# Nanobody mutations against 3-demethylubiquinone-9 3-methyltransferase

The target is 3-demethylubiquinone-9 3-methyltransferase: MDSARVHNFTFNEAISFMVHCEMQEEIDYYWGKLSADPKAEQCGWLKDKYGLSWQIVPTVMEEMLRDRDKKRLARVTEAFLKMKKFDIEVLKKAYKGESGA

The starting nanobody, numbered sequentially rather than by an antibody scheme: QVQLVESGGGLVQAGGSLRLSCAASGRTFSIAAVGWFRQAPGKEREIVGAIDWSSGGTYYADSVRGRVTISRDYAQNTVYLQMNSLKPEDTAVYYCAALELYPSESSRYGDPFDYWGQGTQVTVSS

The two are predicted to dock like this:
Amino acid sequence: MDSARVHNFTFNEAISFMVHCEMQEEIDYYWGKLSADPKAEQCGWLKDKYGLSWQIVPTVMEEMLRDRDKKRLARVTEAFLKMKKFDIEVLKKAYKGESGA
Amino acid sequence: QVQLVESGGGLVQAGGSLRLSCAASGRTFSIAAVGWFRQAPGKEREIVGAIDWSSGGTYYADSVRGRVTISRDYAQNTVYLQMNSLKPEDTAVYYCAALELYPSESSRYGDPFDYWGQGTQVTVSS
């Protein structure tokens, strides 16, 4: 459910390497550099040409997922479940809501 | 820039063991991962395994599962590939490679790994 709290699974083929990015430009860079299998792209995950799995995640998203506000968490969760590569601005808008607070 | 130098290759009998070393120098503070690869004559280069530099988590290809171990010496910027129960099929040139976080002067395009060593030959005789 809250995947940010369960990182290091002990699955052999499910073990992934992680890149933490502060800015969209970094996410875009690593996504373009590493992703080699469009079918593997989901919720920040990608697979490179060697079959190695990676997660490219924004640092701000980890903070959002720790929030106790059920409405904010639900909105962010709904947004990222629809993404392949993470979009920081879309995540921020979902977190804050359109009208803000 | 990062420079990588492999060592420890050689001729070994089937069933034997070798430990390869990958010494990193230069801007090593930005290394995110180190991978071991091999390429036999006439074949494409394949991953043997990799290690996440910060967490120490490892990945091993099915072809070597149970026979290799990757470890790191964080203080010496060195990664090891311990290979046991070697088979003639393991004969190849072995390379280490590194992925750099926040690259400022990456020298490679089209490959996830930015820096590569020169390779060390491992020959397993039957």
């Amino acid at each position: 459910m809250d995947s940010a709290r369960v990182h290091n699974f002990t699955f052999n083929e499910a073990i992934s390497f992680m890149v933490h990015c502060e800015m969209q430009e970094e996410i875009d860079y690593y996504w373009g550099k590493l992703s080699a299998d469009p079918k593997a792209e989901q919720c920040g995950w990608l697979k490179d040409k060697y079959g190695l799995s990676w997660q490219i995640v924004p640092t701000v998203m980890e903070e959002m997922l720790r929030d106790r506000d059920k409405k904010r968490l639900a909105r962010v969760t709904e947004a990222f479940l629809k993404m392949k590569k993470f979009d920081i601005e879309v995540l921020k808008k979902a977190y804050k809501g359109e009208s803000g607070a | 820039q990062v420079q990588l130098v492999e060592s420890g290759g050689g001729l070994v009998q089937a069933g034997g063991s070798l430990r390869l070393s990958c010494a990193a120098s230069g801007r090593t503070f930005s290394i995110a991962a180190v991978g071991w690869f091999r390429q036999a004559p006439g074949k494409e280069r394949e991953i043997v395994g990799a290690i996440d530099w910060s967490s120490g988590g490892t990945y091993y290809a099915d072809s070597v599962r149970g026979r290799v171990t990757i470890s790191r010496d964080y203080a010496q910027n060195t990664v090891y590939l311990q290979m046991n129960s070697l088979k003639p099929e393991d004969t190849a040139v072995y390379y280490c490679a590194a992925l750099e976080l926040y690259p400022s002067e990456s020298s490679r395009y089209g490959d996830p790994f930015d820096y590569w060593g020169q390779g060390t030959q491992v020959t397993v005789s039957s």

All structures here are computed, and every verdict on binding rests on those models rather than on measurement.

## CDR2 and the target's strands

Step 1. What would you expect from glutamate in place of the binder's Asp52?

Prediction: Stronger binding, probably. Both side chains rest against target Phe17, but glutamate, one carbon longer, also hydrogen-bonds to the backbone of target Met18. Binder Gly56 and Thr58 gain hydrogen bonds to target Asn12. This variant becomes the template, the best design so far, on which further mutations are made.

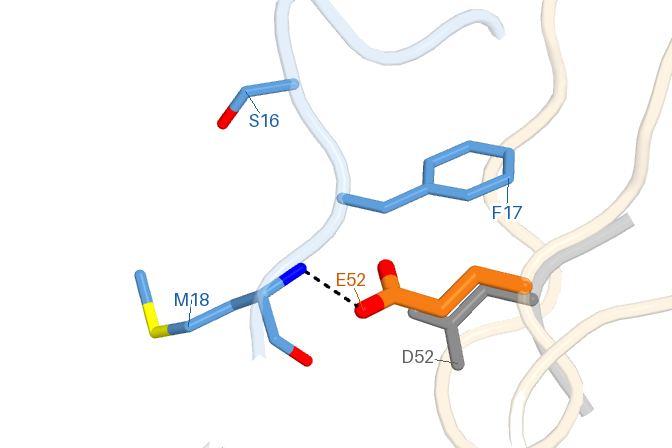
Glutamate (orange) in place of Asp52 (gray), with target Ser16, Phe17 and Met18 (blue). Dashes in these pictures mark polar contacts in a single prediction; the discussion ignores those that don't recur across predictions.

## CDR3 and the helix around target Tyr30

Step 2. Are valines in place of Ile51 and Pro103, with glycine in place of Ser107, an upgrade or a downgrade?

Prediction: A large downgrade. No reliable complex emerges. In the template, Pro103 and Ser107 lean on target Tyr29, and the serine hydrogen-bonds to target Tyr29 and Lys33, while Ile51 hardly participates. Losing the hydroxyl and proline's rigidity may loosen CDR3.

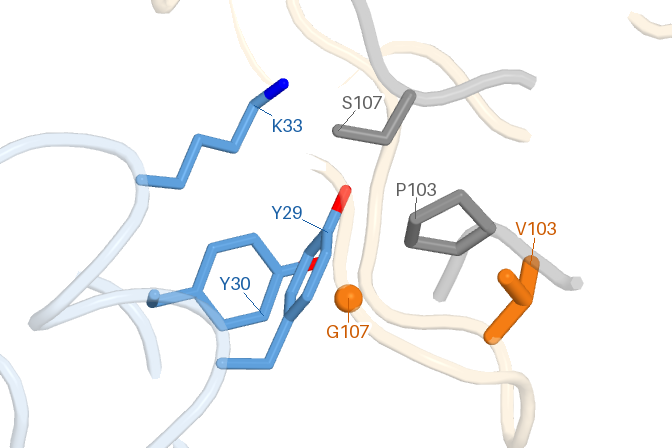
Glycine in place of Ser107 and valine in place of Pro103, overlaid on the template's pose, with target Tyr29, Tyr30 and Lys33.

Step 3. What do phenylalanine in place of Leu99, proline in place of Tyr102 and serine in place of Arg108 do to affinity?

Prediction: They raise it, and all three enter the template. Leucine touches target Lys33 and Trp54; the larger ring also reaches target Val19 and Tyr30, plausibly filling a hydrophobic pocket better. Ser108 gains a backbone hydrogen bond to target Lys33, and binder Tyr109 settles against the helix. Position 102's hydrogen bond to target Tyr30 disappears, as do the bonds to target Asn12. No single mutation can take the credit.

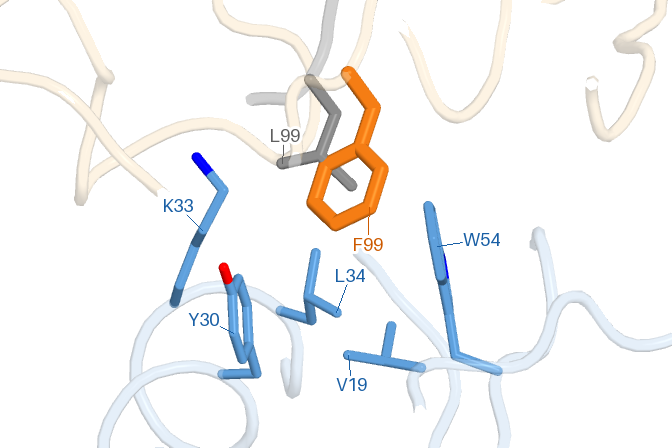
Phenylalanine in place of Leu99, with target Val19, Tyr30, Lys33, Leu34 and Trp54.

Step 4. True or false: a variant with isoleucine in place of Ala50, phenylalanine in place of Leu101 and alanine in place of Pro103 would outperform the template.

Prediction: False, it would underperform. The mutated positions keep their partners, and Ile50 even adds target Leu52. However, binder Ala33 leaves target Phe17, Ile47 leaves target Tyr50, and Glu52 loses its hydrogen bond. Added bulk may shift how the binder sits.

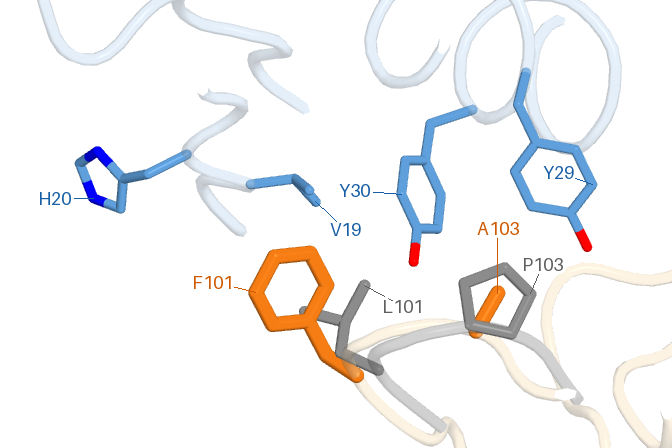
Phenylalanine in place of Leu101 and alanine in place of Pro103, with target Val19, His20, Tyr29 and Tyr30.

## Charged and polar contacts

Step 5. Should arginine in place of Gly57, tyrosine in place of Phe99 and asparagine in place of Asp114 go into affinity maturation?

Prediction: No; they seem to undermine binding severely, leaving the binder's placement uncertain. Gly57 only grazes the target, but Asp114 forms a salt bridge with target Lys33 that neutral asparagine cannot. Tyrosine's hydroxyl may also suit the pocket poorly.

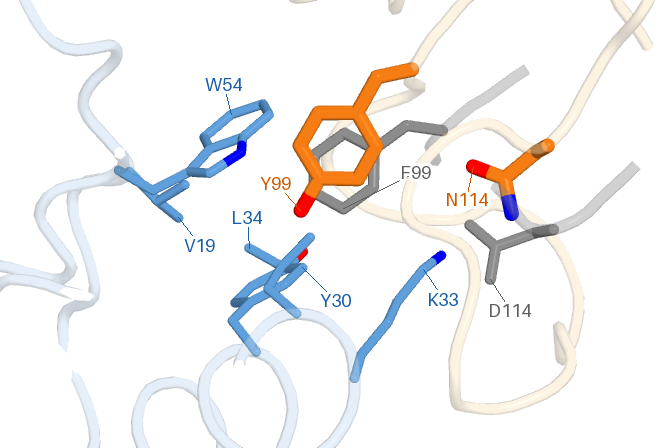
Tyrosine in place of Phe99 and asparagine in place of Asp114, with target Val19, Tyr30, Lys33, Leu34 and Trp54.

Step 6. What would you expect from phenylalanine in place of Glu52, arginine in place of Pro103 and glycine in place of Asp111?

Prediction: Much weaker binding, likely, with no dependable bound arrangement. Phenylalanine cannot supply Glu52's hydrogen bond, and glycine can make neither Asp111's salt bridge to target Lys49 nor its side-chain bond to target Tyr50. Either loss could matter, as could replacing the proline beside target Tyr29.

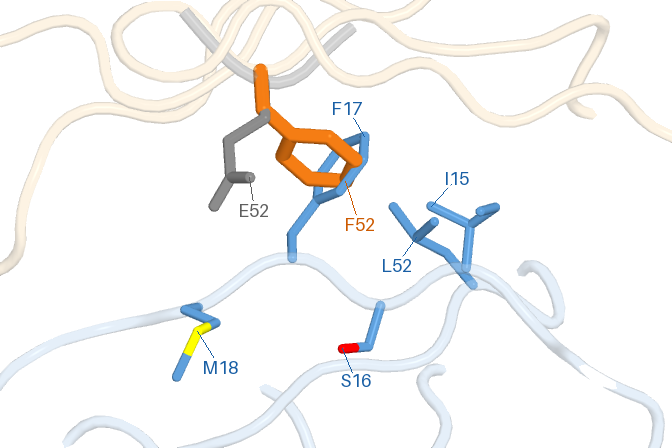
Phenylalanine in place of Glu52, overlaid on the template's pose, with target Ile15, Ser16, Phe17, Met18 and Leu52.

Step 7. Are serines in place of Phe29 and Pro103, with glycine in place of Ser106, an upgrade or a downgrade?

Prediction: Neither; a sideways move, so the template stays. Binder positions 29 and 106 make no lasting contact before or after. Ser103 still rests on target Tyr29 and adds hydrogen bonds to it and target Tyr30, perhaps merely replacing bonds to water.

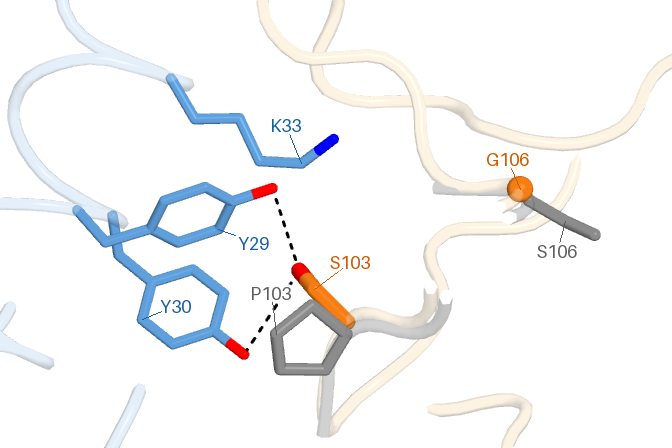
Serine in place of Pro103 and glycine in place of Ser106, with target Tyr29, Tyr30 and Lys33.

## The two ends of CDR3

Step 8. What do isoleucines in place of Gly57 and Phe99, with tyrosine in place of Phe113, do to affinity?

Prediction: They reduce it sharply. Of the ring's partners, Ile99 keeps only target Trp54. Tyr113 loses target Leu52, while Ile57 stays marginal. Binder Ser108 and Tyr109 also lose helix contacts, suggesting that the disturbance spreads through CDR3.

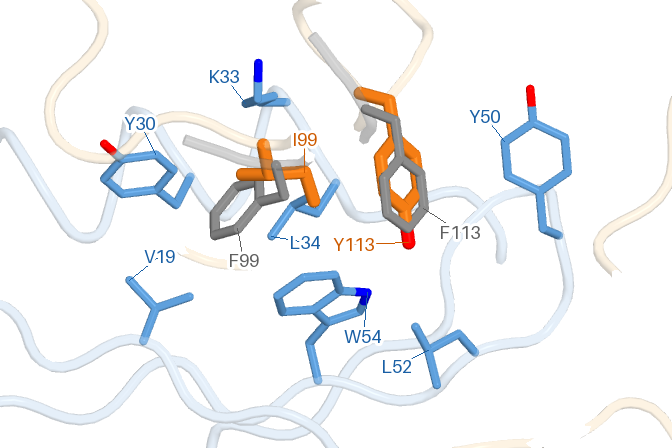
Isoleucine in place of Phe99 and tyrosine in place of Phe113, with target residues including Tyr30, Tyr50, Leu52 and Trp54.

Step 9. True or false: serine in place of Asp114 would improve on the template.

Prediction: False, it would fall far short, yielding no trustworthy complex. Serine is uncharged and cannot keep the salt bridge to target Lys33. Since nothing else changes, that charge pair looks like an anchor.

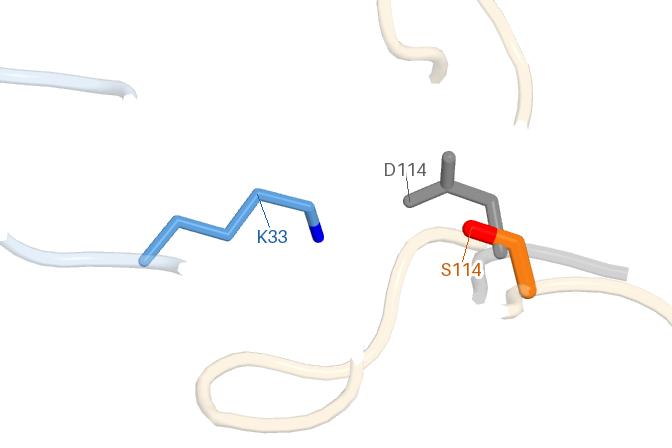
Serine in place of Asp114, with target Lys33.

Step 10. Should lysine in place of Tyr59, tyrosine in place of Phe99 and aspartate in place of Tyr109 go forward?

Prediction: No; they seem to weaken binding greatly. Lys59 keeps target Leu52 and adds target Ile15, but CDR3 suffers. Tyr99 trades target Val19, Tyr30 and Lys33 for Leu34, perhaps to accommodate its hydroxyl. Small, charged Asp109 abandons the surface that tyrosine covers on target Tyr29, Gly32 and Lys33.

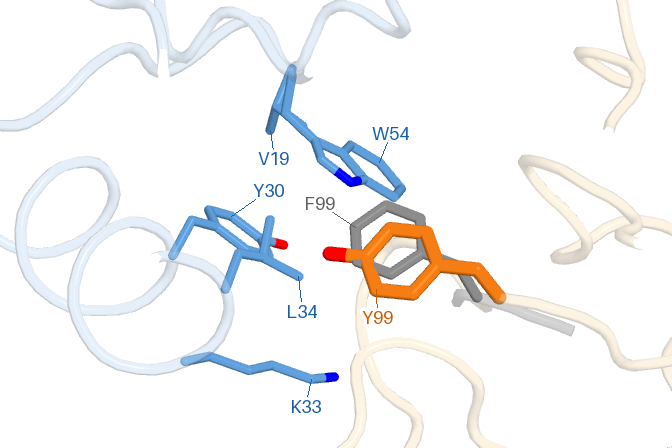
Tyrosine in place of Phe99, with target Val19, Tyr30, Lys33, Leu34 and Trp54.

Step 11. What would you expect from aspartate in place of Glu52, alanine in place of Phe99 and arginine in place of Ser108?

Prediction: Far weaker binding, likely. Arg108 keeps the backbone bond to target Lys33, so suspicion falls on the shortened side chains. Asp52 misses target Met18, and Ala99 only brushes target Trp54.

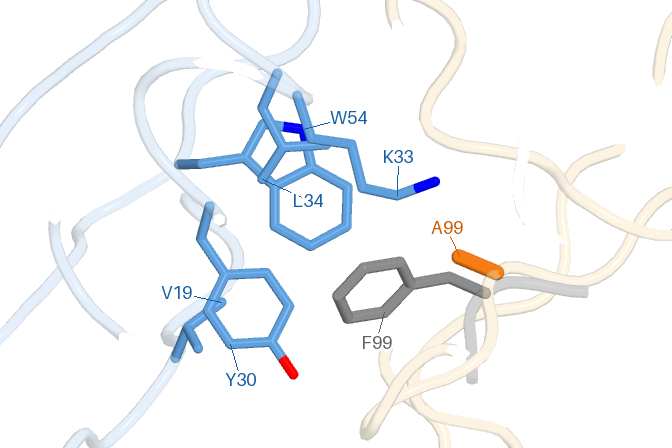
Alanine in place of Phe99, with target Val19, Tyr30, Lys33, Leu34 and Trp54.

Step 12. Are aspartate in place of Glu52, arginine in place of Ser107 and leucine in place of Phe113 an upgrade or a downgrade?

Prediction: A steep downgrade, with no convincing docked structure. Possible causes are aspartate's shorter reach, a bulky arginine beside target Tyr29, and removal of the ring lying against target Tyr50 and Leu52.

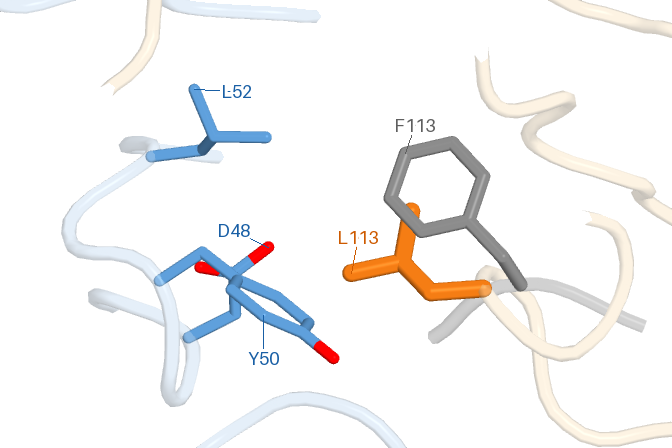
Leucine in place of Phe113, with target Asp48, Tyr50 and Leu52.

Step 13. A basic question: what does glycine in place of Phe99 do to affinity?

Prediction: It reduces it drastically. The position's contacts with target Val19, Tyr30, Lys33 and Trp54 all vanish. This lone mutation points to the ring's importance, though glycine's flexibility may add to the cost.

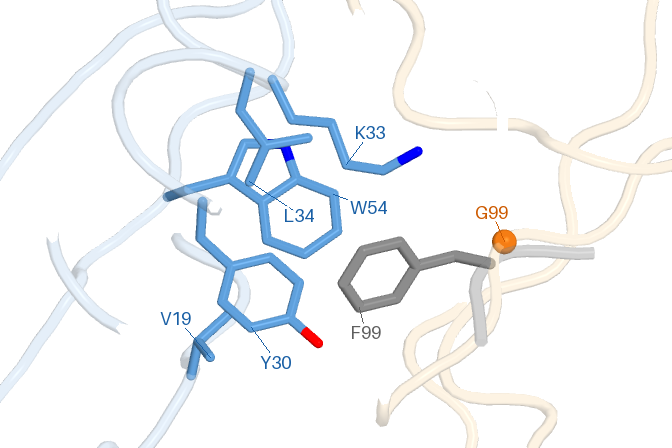
Glycine in place of Phe99, with target Val19, Tyr30, Lys33, Leu34 and Trp54.

## CDR3 and the turn around target Tyr50

Step 14. True or false: tyrosines in place of Thr58, Pro103 and Pro112 would improve on the template.

Prediction: False, they would do far worse, and the binder cannot be placed reliably. Thr58 is peripheral, but Pro103 meets target Tyr29 and Pro112 nestles among target Leu34, Asp48 and Tyr50. Large rings may crowd these sites.

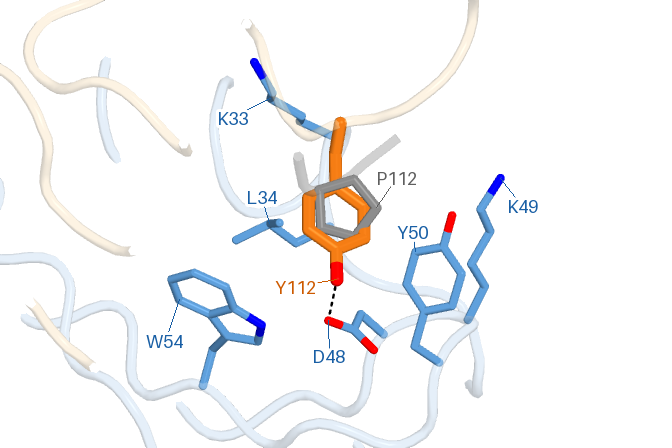
Tyrosine in place of Pro112, with target residues including Leu34, Asp48 and Tyr50.

Step 15. Should glutamate in place of Pro112 go into affinity maturation?

Prediction: No; it seems to undermine binding badly. Glutamate keeps proline's neighbours but brings a negative charge close to target Asp48. Repulsion plausibly displaces the loop, since binder Phe99, Ser108 and Tyr109 also lose contacts.

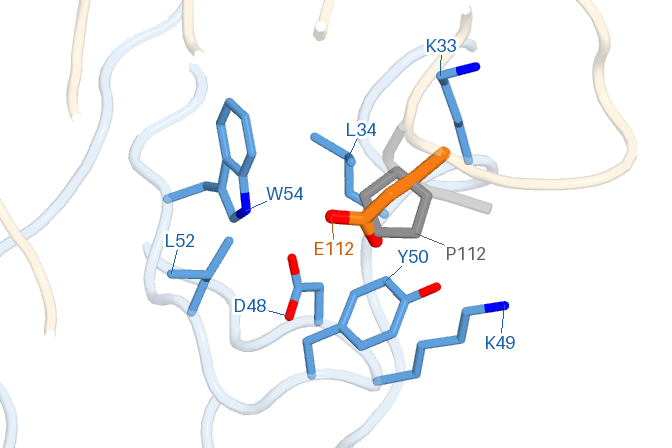
Glutamate in place of Pro112, with target residues including Leu34, Asp48 and Tyr50.

Step 16. What would you expect from valines in place of Gly57 and Phe113, with glutamine in place of Gly110?

Prediction: Much weaker binding, probably. Val57 gains contact with target Phe17, and Gln110 remains peripheral. The smaller Val113 keeps target Tyr50 but loses target Leu52, and binder Phe99 slips from target Val19. Poorer hydrophobic filling may be responsible, though these changes hardly explain so large a drop.

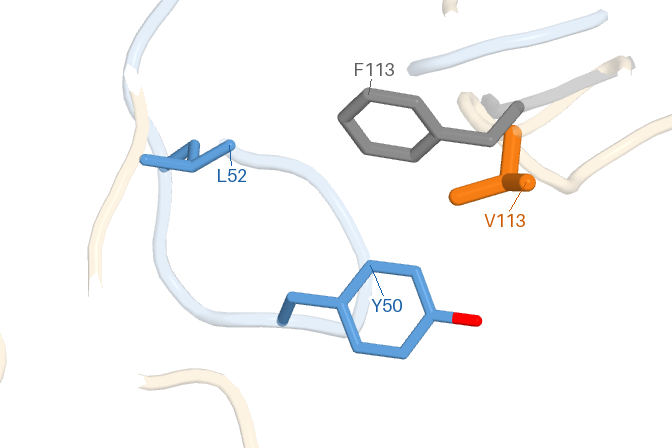
Valine in place of Phe113, with target Tyr50 and Leu52.

Step 17. Are asparagine in place of Gly57, serine in place of Gly110 and threonine in place of Pro112 an upgrade or a downgrade?

Prediction: An upgrade, and all three join the template. Asn57 and Ser110 only skim the target. Thr112 keeps proline's partners, reaches target Trp54 and makes a backbone hydrogen bond to target Lys33. Its neutral hydroxyl also bonds to target Asp48. Threonine is thus the likeliest contributor, but it is never tested alone.

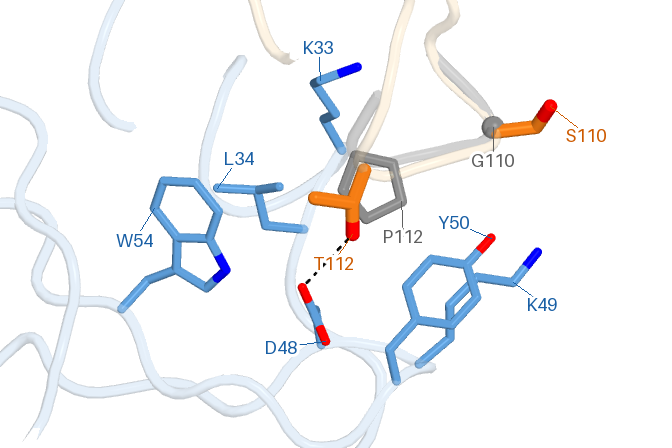
Threonine in place of Pro112 and serine in place of Gly110, with target Lys33, Leu34, Asp48, Lys49, Tyr50 and Trp54.

## The whole interface

The best design combines steps 1, 3 and 17 and is predicted to bind far better than the starting nanobody: QVQLVESGGGLVQAGGSLRLSCAASGRTFSIAAVGWFRQAPGKEREIVGAIEWSSGNTYYADSVRGRVTISRDYAQNTVYLQMNSLKPEDTAVYYCAAFELPPSESSSYSDTFDYWGQGTQVTVSS

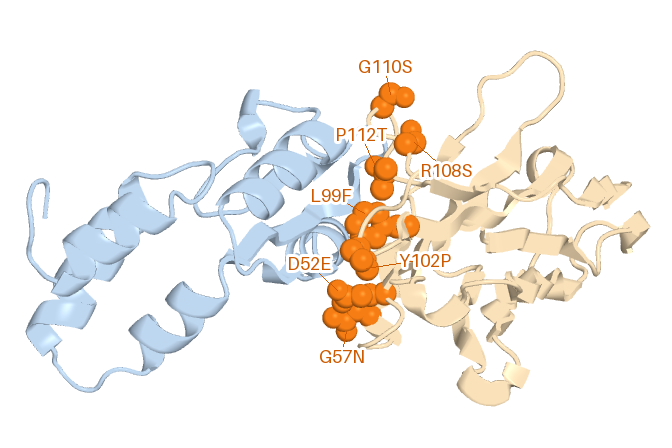
The final complex, target pale blue and binder pale orange, with side chains that differ from the start as orange spheres.

Single mutations give the clearest guidance. The predictions favor glutamate at binder position 52, long enough to reach the backbone of target Met18; phenylalanine at 99, among target Val19, Tyr30, Lys33 and Trp54; and aspartate at 114, paired with target Lys33.

Less certainly, because the evidence comes from combined mutations, they favor a compact hydrogen-bond donor such as threonine at 112, aspartate at 111 opposite target Lys49, tyrosine at 109 along the helix, and phenylalanine at 113 against target Tyr50. Position 103 accepts proline or serine.

They argue against shrinking Phe99, removing Asp114's charge, or placing an acid at 112 beside target Asp48. Tyrosine at 99 and bulky residues at 103 or 112 appear only in combinations predicted to bind far worse.